Student: The target is a MurR/RpiR family transcriptional regulator from Clostridioides difficile, possibly just one domain, and the binder is a 92-residue minibinder.

Target sequence: MRLESLVNQNYDNLNENDKIIIKQILICQREYRNFSCEKIANECNVSRATLLRLCRQIGLASFSDLKYVLQNNQLEFVNNDNNFH

Starting binder: GRLRRFPVRVVVRRLMKILRRMFAAKGMIIIDELLEEVKKELPEYSPEEAREIVRIVEDEEDRAYEENPNTDPEEYIRLFEKFLAEGLRRLA

A model of the two together, with the target as the first chain:
């Protein structure tokens, strides 16, 4: 399960500011997979409650689900579309 | 001693004014912007105290969201204000 797919499936649940934060997380997936969700919220300059709400808007029930998706995405060499081999 | 220099109700009122304005403009709390507004609107607190106030805002927002994850916005704001008052009493 990829974060991009969750976002695409739930795009209508996101307002403009939601999209800005979600795009930052998508761009930084490789870096953020090693962060706590508190640190991710800090990096995005949003409150923890905001990050949790955004997770739920894209179908993740908890911070644990976000961490699982980030850590199990295995995007080390496929995080770059040009290296999609 | 350990008691606050300003009444909690005054502090909560000023914070809620900032938060309602930010929510109306952004739909969310932007932490750096909140910190700058707290420094501006509550200048009697040091920068470190302003950061502690922001952390209290985050903690009480967590509580309000946990109790009303799908709630009416008015009920969420009412709970948030209640929890802020409780959290700020611990700032002494």
């Amino acid at each position: 399960m990829r974060l991009e797919s969750l976002v695409n499936q739930n795009y209508d649940n996101l307002n403009e500011n939601d999209k800005i934060i979600i795009k930052q997380i998508l761009i930084c997936q490789r870096e953020y997979r090693n962060f706590s969700c508190e640190k991710i919220a800090n990096e995005c300059n949003v409150s923890r409650a905001t990050l949790l709400r955004l997770c739920r808007q894209i179908g993740l029930a908890s911070f644990s689900d976000l961490k699982y998706v980030l850590q199990n995405n295995q995007l080390e060499f496929v995080n770059n579309d040009n290296n999609f081999h | 001693g350990r008691l606050r220099r300003f009444p909690v109700r005054v502090v909560v009122r000023r914070l809620m004014k900032i938060l309602r304005r930010m929510f109306a403009a952004k739909g969310m709390i932007i932490i750096d912007e909140l910190l700058e507004e707290v420094k501006k609107e509550l200048p009697e607190y040091s920068p470190e105290e302003a950061r502690e106030i922001v952390r209290i805002v985050e903690d009480e927002e967590d509580r309000a969201y946990e109790e009303n994850p799908n709630t009416d916005p008015e009920e969420y704001i009412r709970l948030f204000e209640k929890f802020l008052a409780e959290g700020l009493r611990r700032l002494a």

Where do they meet?

Tutor: Mainly along target N45 to R53, a loop leading into a helix, and around target N17. The binder uses the end of helix 1, the following loop, the start of helix 2 and one face of helix 3. All structures and binding outcomes here are computed, with none measured. Each candidate is built on and compared with the incumbent, the best design so far.

Student: What happens with binder mutations M to F at position 28 and I to Q at position 31?

Tutor: The pair is predicted to impair binding severely. Loop residue M28 lies against target N17, D18, I21 and T50, while I31, in helix 2, covers N45, V46 and S47. The candidate has no reliable placement, perhaps because of the rigid ring or the polar glutamine.

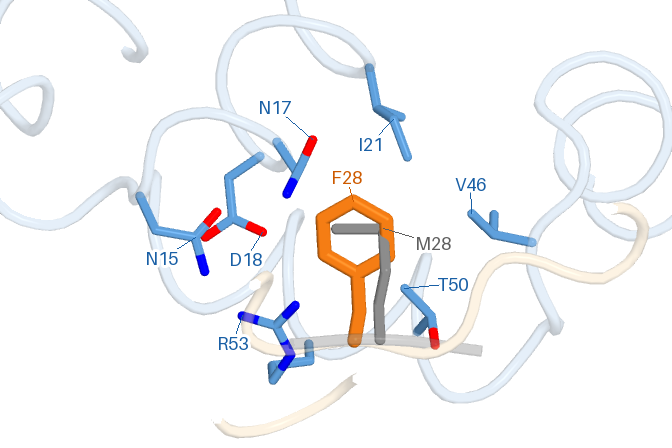
M to F at position 28 near target N17, D18, I21 and T50, with the old side chain gray, the new orange and target residues blue. Here and below, any dashes link polar atoms that lie close in one sampled model; the description keeps to bonds found in a majority of the models.

Student: And K to T at position 26 with D to S at position 32?

Tutor: Binding is less likely, by the model. The backbones of K26 and D32 hydrogen-bond to target N17 and N45. The candidate docks elsewhere, with T26 against target K23 and S32 bonded to D12.

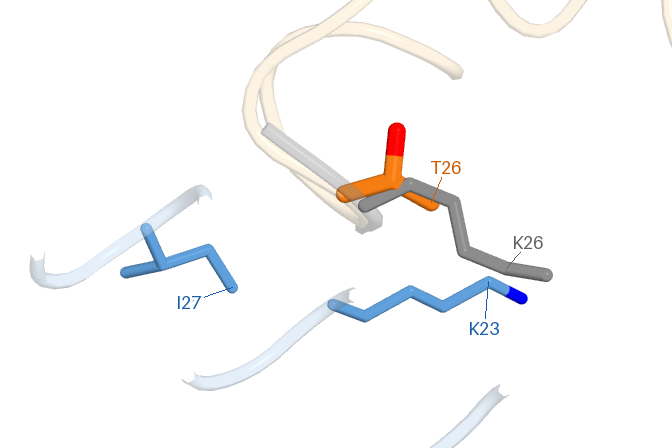
K to T at position 26 near target K23 and I27, with the old binder overlaid on the new pose.

Student: Suppose K to T at position 26 comes with E to L at position 61?

Tutor: That is predicted to be very harmful, and no dependable complex emerges. E61, in helix 3, hydrogen-bonds to target S47, which a leucine side chain cannot do, though T26 may share the blame.

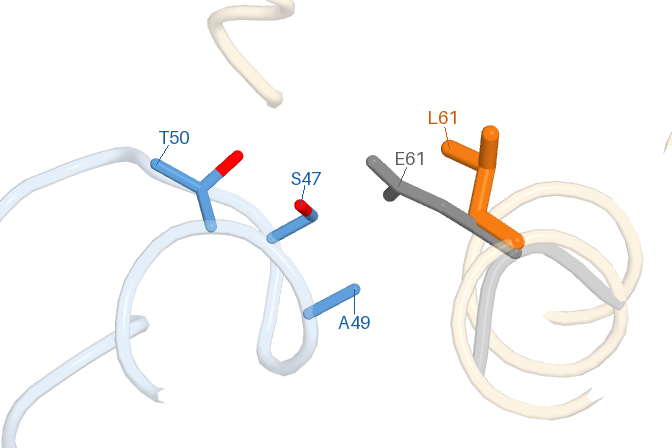
E to L at position 61, overlaid on the earlier pose near target S47, A49 and T50.

Student: What about R to L at position 55 and E to R at position 61?

Tutor: The model makes binding far less likely and finds no convincing pose. R55 has no lasting target contact to lose. I suspect position 61, where a positive charge replaces an acid beside an arginine-rich target helix.

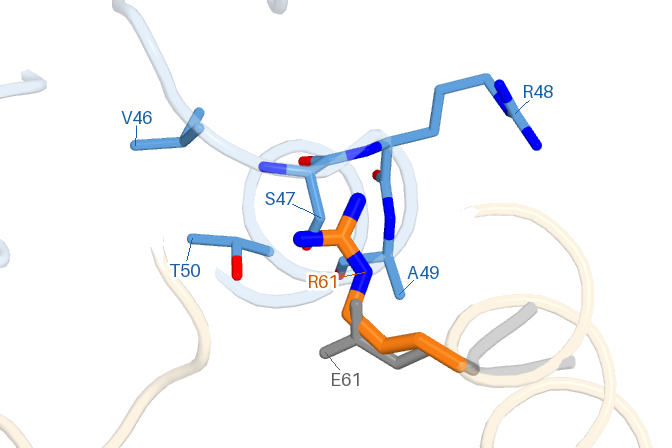
E to R at position 61, overlaid on the earlier pose near target S47, R48 and A49.

Student: K to R at position 26 and Y to P at position 65?

Tutor: Predicted binding is badly impaired, and the docking becomes uncertain. Arginine keeps the charge at 26, but proline removes a ring resting on target L52 and R53 and may distort helix 3.

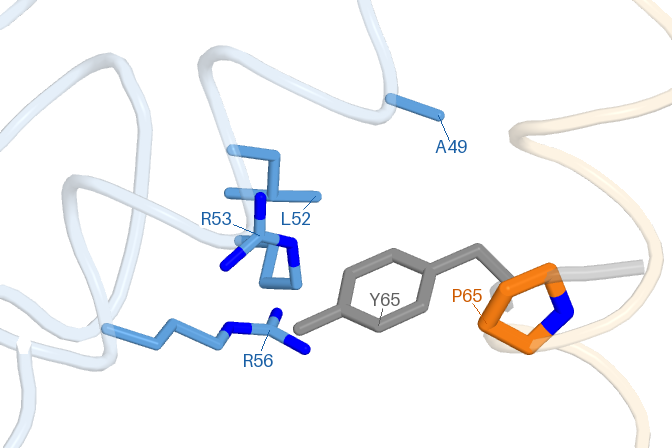
Y to P at position 65, overlaid on the earlier pose near target L52 and R53.

Student: How about M to G at position 28 and D to E at position 32?

Tutor: These are predicted to improve binding, and the candidate becomes the incumbent. G28 gives up methionine's contacts and only grazes target T50 and R53, while E32 still holds N45. Binder D62 loses its bond to target A49, but binder I29 gains backbone hydrogen bonds to S47 and T50. Glycine may let the loop settle closer, though neither mutation is tested alone.

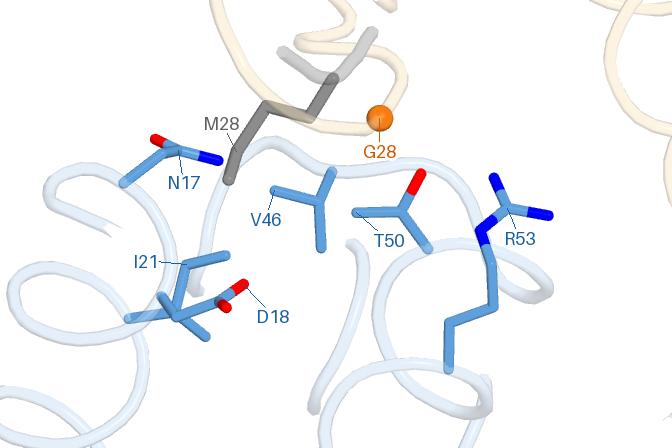
M to G at position 28 near target N17, I21, T50 and R53.

Student: F to D at position 23 with N to L at position 70?

Tutor: A large impairment of binding is predicted, with no trustworthy pose. Leucine cannot reproduce loop residue N70's hydrogen bond to target R56. F23 makes no regular target contact, but a charge there might unsettle the binder's fold.

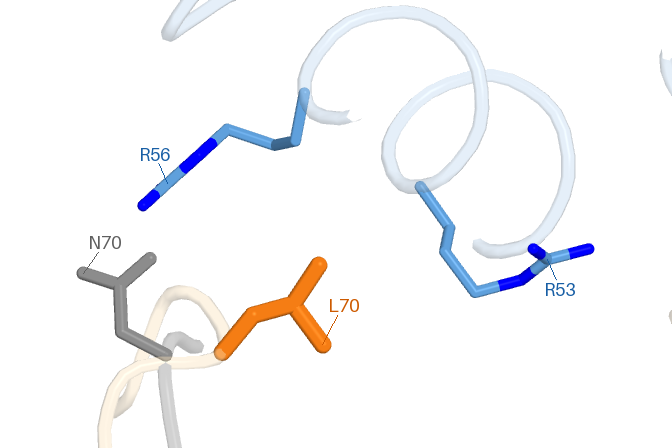
N to L at position 70 near target R53 and R56.

Student: What if it is F to M at position 23 and E to R at position 32?

Tutor: This candidate is less likely to bind, by the model. Position 23 still has no consistent target contact. R32 keeps the backbone bond to target N45 but no longer nestles against it, which may contribute.

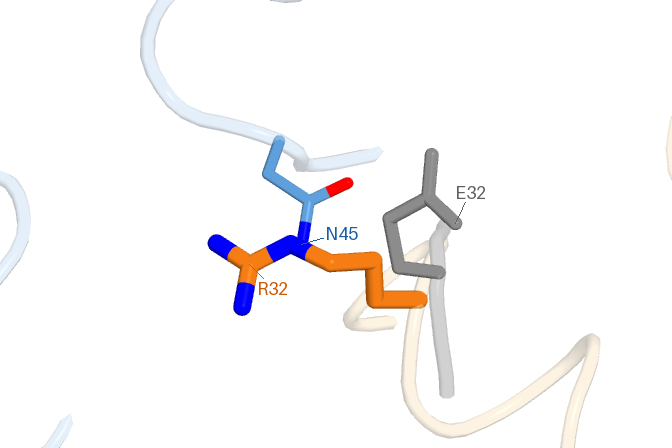
E to R at position 32 beside target N45.

Student: I to M at position 29 and P to K at position 69?

Tutor: They are predicted to be strongly harmful. Yet M29 keeps the contacts with target S47 and T50, and loop position 69 still just brushes R56. Binder E58 loses its salt bridge to target R48, but the contacts hardly explain so large a drop.

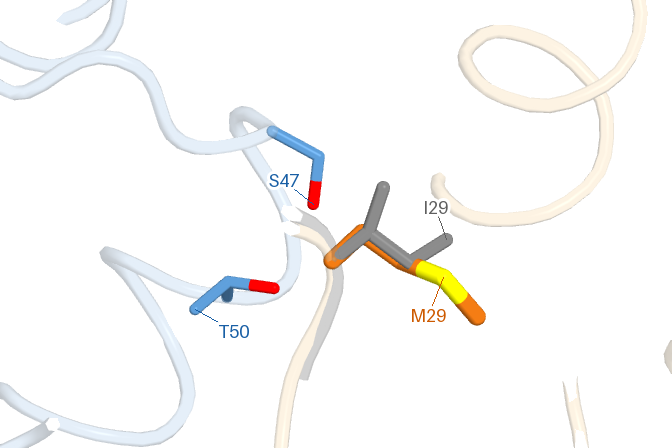
I to M at position 29 near target S47 and T50.

Student: And A to R at position 24 with K to S at position 26?

Tutor: The pair is predicted to be helpful and is carried forward. In this incumbent K26 only leans on target N17. S26 keeps that contact and adds a backbone hydrogen bond to N15, so a small residue may suit this helix end. Binder F23 and Y76 gain packing against target R53. Position 24 stays clear of the target, though it could act indirectly.

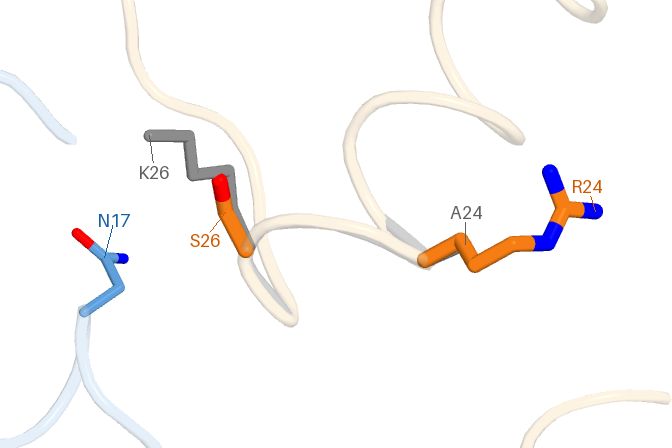
K to S at position 26 and A to R at position 24, with target N17.

Student: E to D at position 32 and D to V at position 59?

Tutor: By the model, binding becomes less likely. D32 preserves the contacts with target N45, but V59 cannot form aspartate's salt bridge to R48, and binder E58 loses its hold on S47 and R48. Weaker pairing with that arginine is a plausible cause.

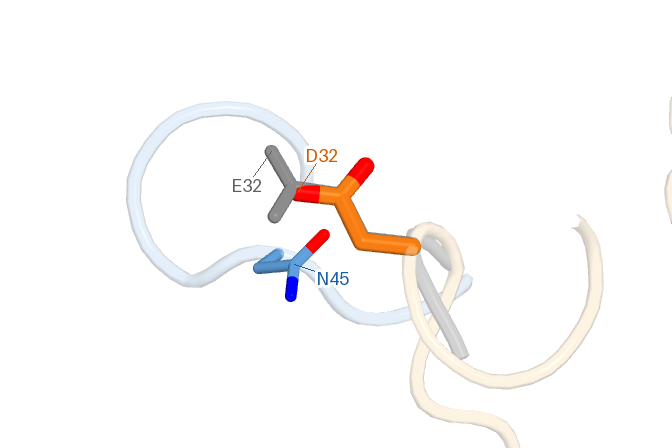
E to D at position 32 beside target N45.

Student: What do I to L at position 29 and Y to D at position 76 do?

Tutor: They are predicted to be harmless but bring no gain, so the incumbent stays. L29 keeps both backbone bonds while losing its packing against target S47. In helix 4, D76 replaces tyrosine's hydrogen bond and packing with a salt bridge to target R53. That may offset the losses, which include binder F23's contact with R53.

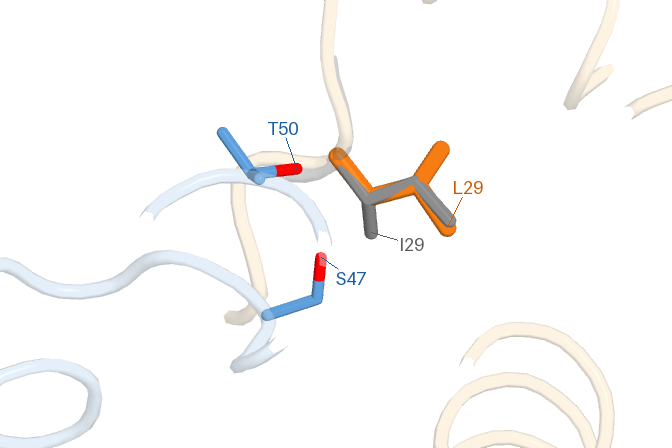
I to L at position 29 near target S47 and T50.

Student: I to Y at position 31 with E to D at position 61?

Tutor: Binding is much less likely, by the model. I31 fits against target N45 to S47, and E61 now links S47 with R53. The candidate shifts, putting Y31 against target N34, F35, S36 and K67, with D61 skimming S36 and C37. Tyrosine may be too large for the original site, or aspartate too short.

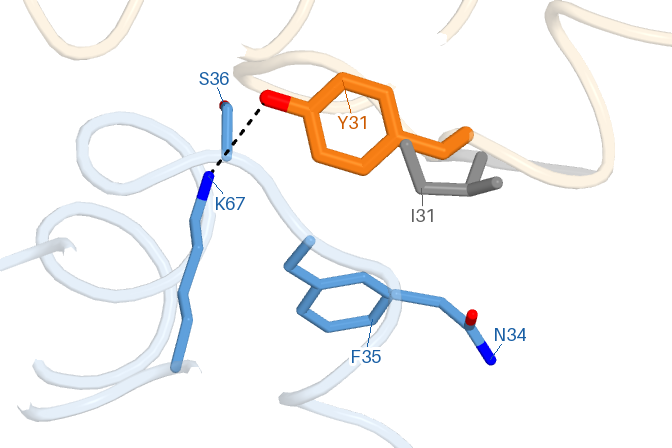
I to Y at position 31 near target N34, F35, S36 and K67, with the old binder overlaid on the new pose.

Student: S to D at position 26 and G to P at position 27?

Tutor: These are predicted to do serious harm, leaving the placement unresolved. S26 meets target N15 and N17, while G27 lightly touches N15 and R53. Proline may forbid the turn glycine allows, and aspartate brings a negative charge near target D18.

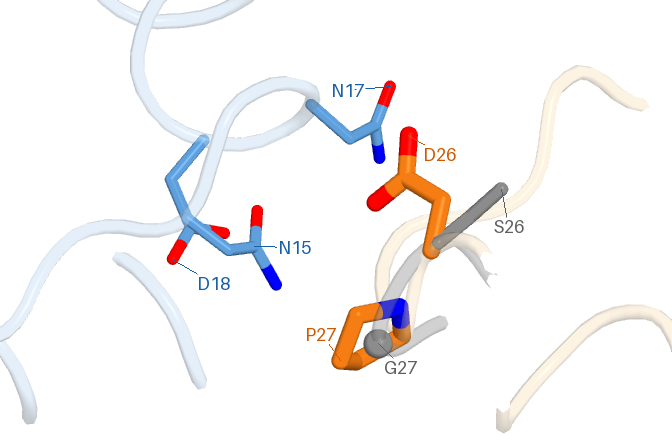
S to D at position 26 and G to P at position 27, overlaid on the earlier pose near target N15, N17 and D18.

Student: What about I to L at position 31 and E to N at position 58?

Tutor: The model finds binding more likely, making this the new incumbent. L31 retains isoleucine's backbone bond to target N45 and its fit along N45 to S47. N58 stays against S47 and R48, trading the salt bridge for a hydrogen bond to R48's backbone. Binder D59 and D62 still pair with that arginine, so a third acid may be unnecessary. Either mutation could supply the gain.

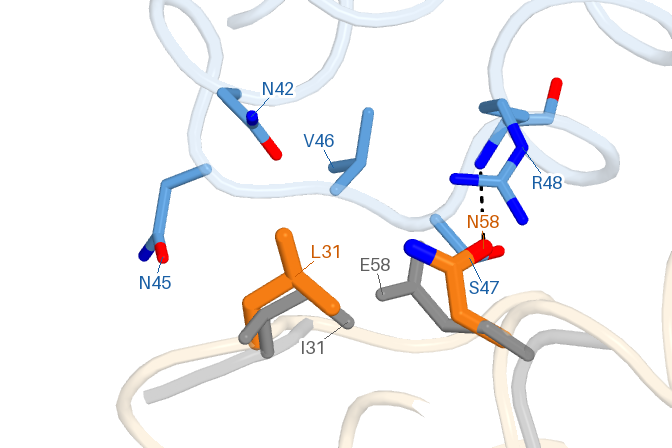
I to L at position 31 and E to N at position 58, near target N45 to R48.

Student: I to H at position 30 and E to T at position 32?

Tutor: They are predicted to impair binding. H30 keeps the loop's contact with target N17 and adds V46, while T32 swaps packing against N45 for another hydrogen bond to it. Binder N58 loses its packing against target R48. Added polar groups may not repay the lost fit.

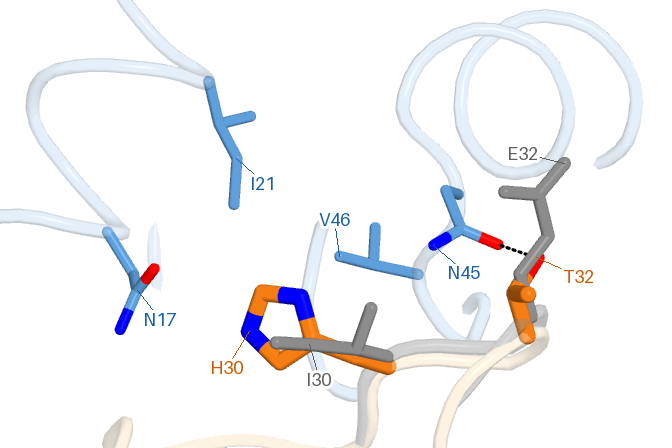
I to H at position 30 and E to T at position 32, near target N17, N45 and V46.

Student: L to E at position 31 with E to A at position 61?

Tutor: The predicted harm is large. The binder relocates, with E31 at target N8 and A61 just reaching R2. A charge probably fits poorly against target V46, and alanine cannot make glutamate's bonds to S47 and R53.

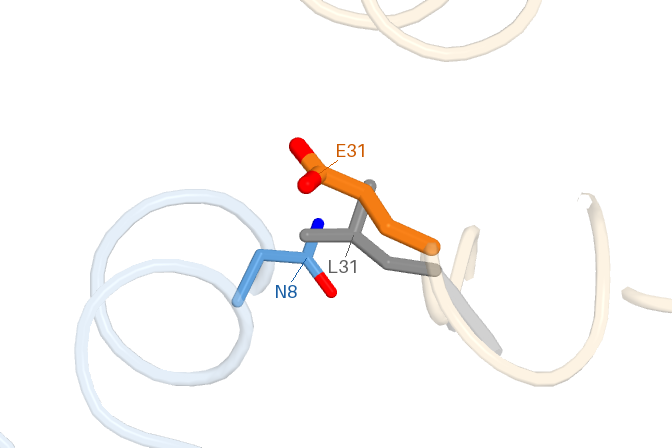
L to E at position 31 near target N8, with the old binder overlaid on the new pose.

Student: And G to T at position 27 with I to T at position 29?

Tutor: This one is far less likely to bind, by the model, and has no credible docking. A branched residue at 27 may strain the loop that presents I29's backbone to target S47 and T50, while threonine at 29 offers less hydrophobic surface.

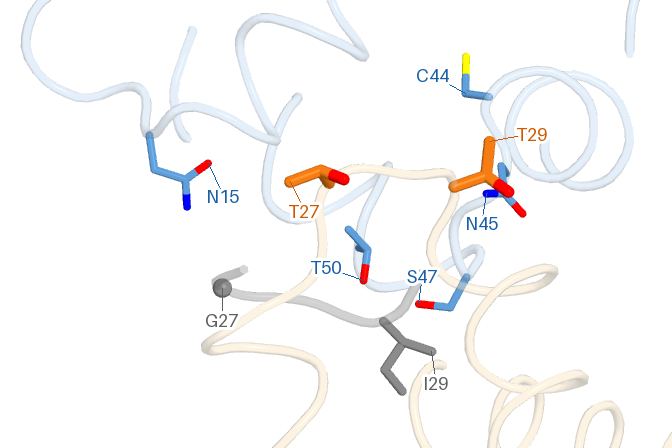
G to T at position 27 and I to T at position 29, overlaid on the earlier pose near target N15, S47 and T50.

Student: Which design is best overall?

Tutor: The incumbent carrying R24, S26, G28, L31, E32 and N58. By the model, it is far more likely to bind than the start, and its interface is confidently predicted.

Final binder: GRLRRFPVRVVVRRLMKILRRMFRASGGIILEELLEEVKKELPEYSPEEAREIVRIVNDEEDRAYEENPNTDPEEYIRLFEKFLAEGLRRLA

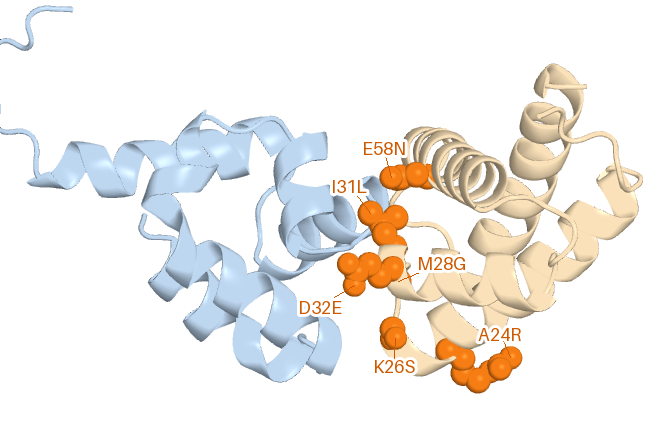
The final complex, with the target pale blue, the binder pale orange and side chains that differ from the start as orange spheres.

Student: So what does this target want from a binder?

Tutor: The predictions favor backbone pairing with target N45 and S47, through binder positions 31 and 29. They prefer leucine or isoleucine at both, glycines at 27 and 28, serine at 26 beside target N15 and N17, isoleucine at 30 and glutamate at 32.

On helix 3, they favor acids at 59 and 62 for target R48, asparagine at 58 for its backbone, glutamate at 61 for S47 and R53, and tyrosine at 65 across A49, L52, R53 and R56. Binder N70 hydrogen-bonds to R56, and either tyrosine or aspartate at 76 can engage R53.

They disfavor polar or aromatic residues at 31, replacing E61, proline at 65, and bulk or rigidity at 27 and 28. Because the mutations come in pairs, each single-position preference remains an inference.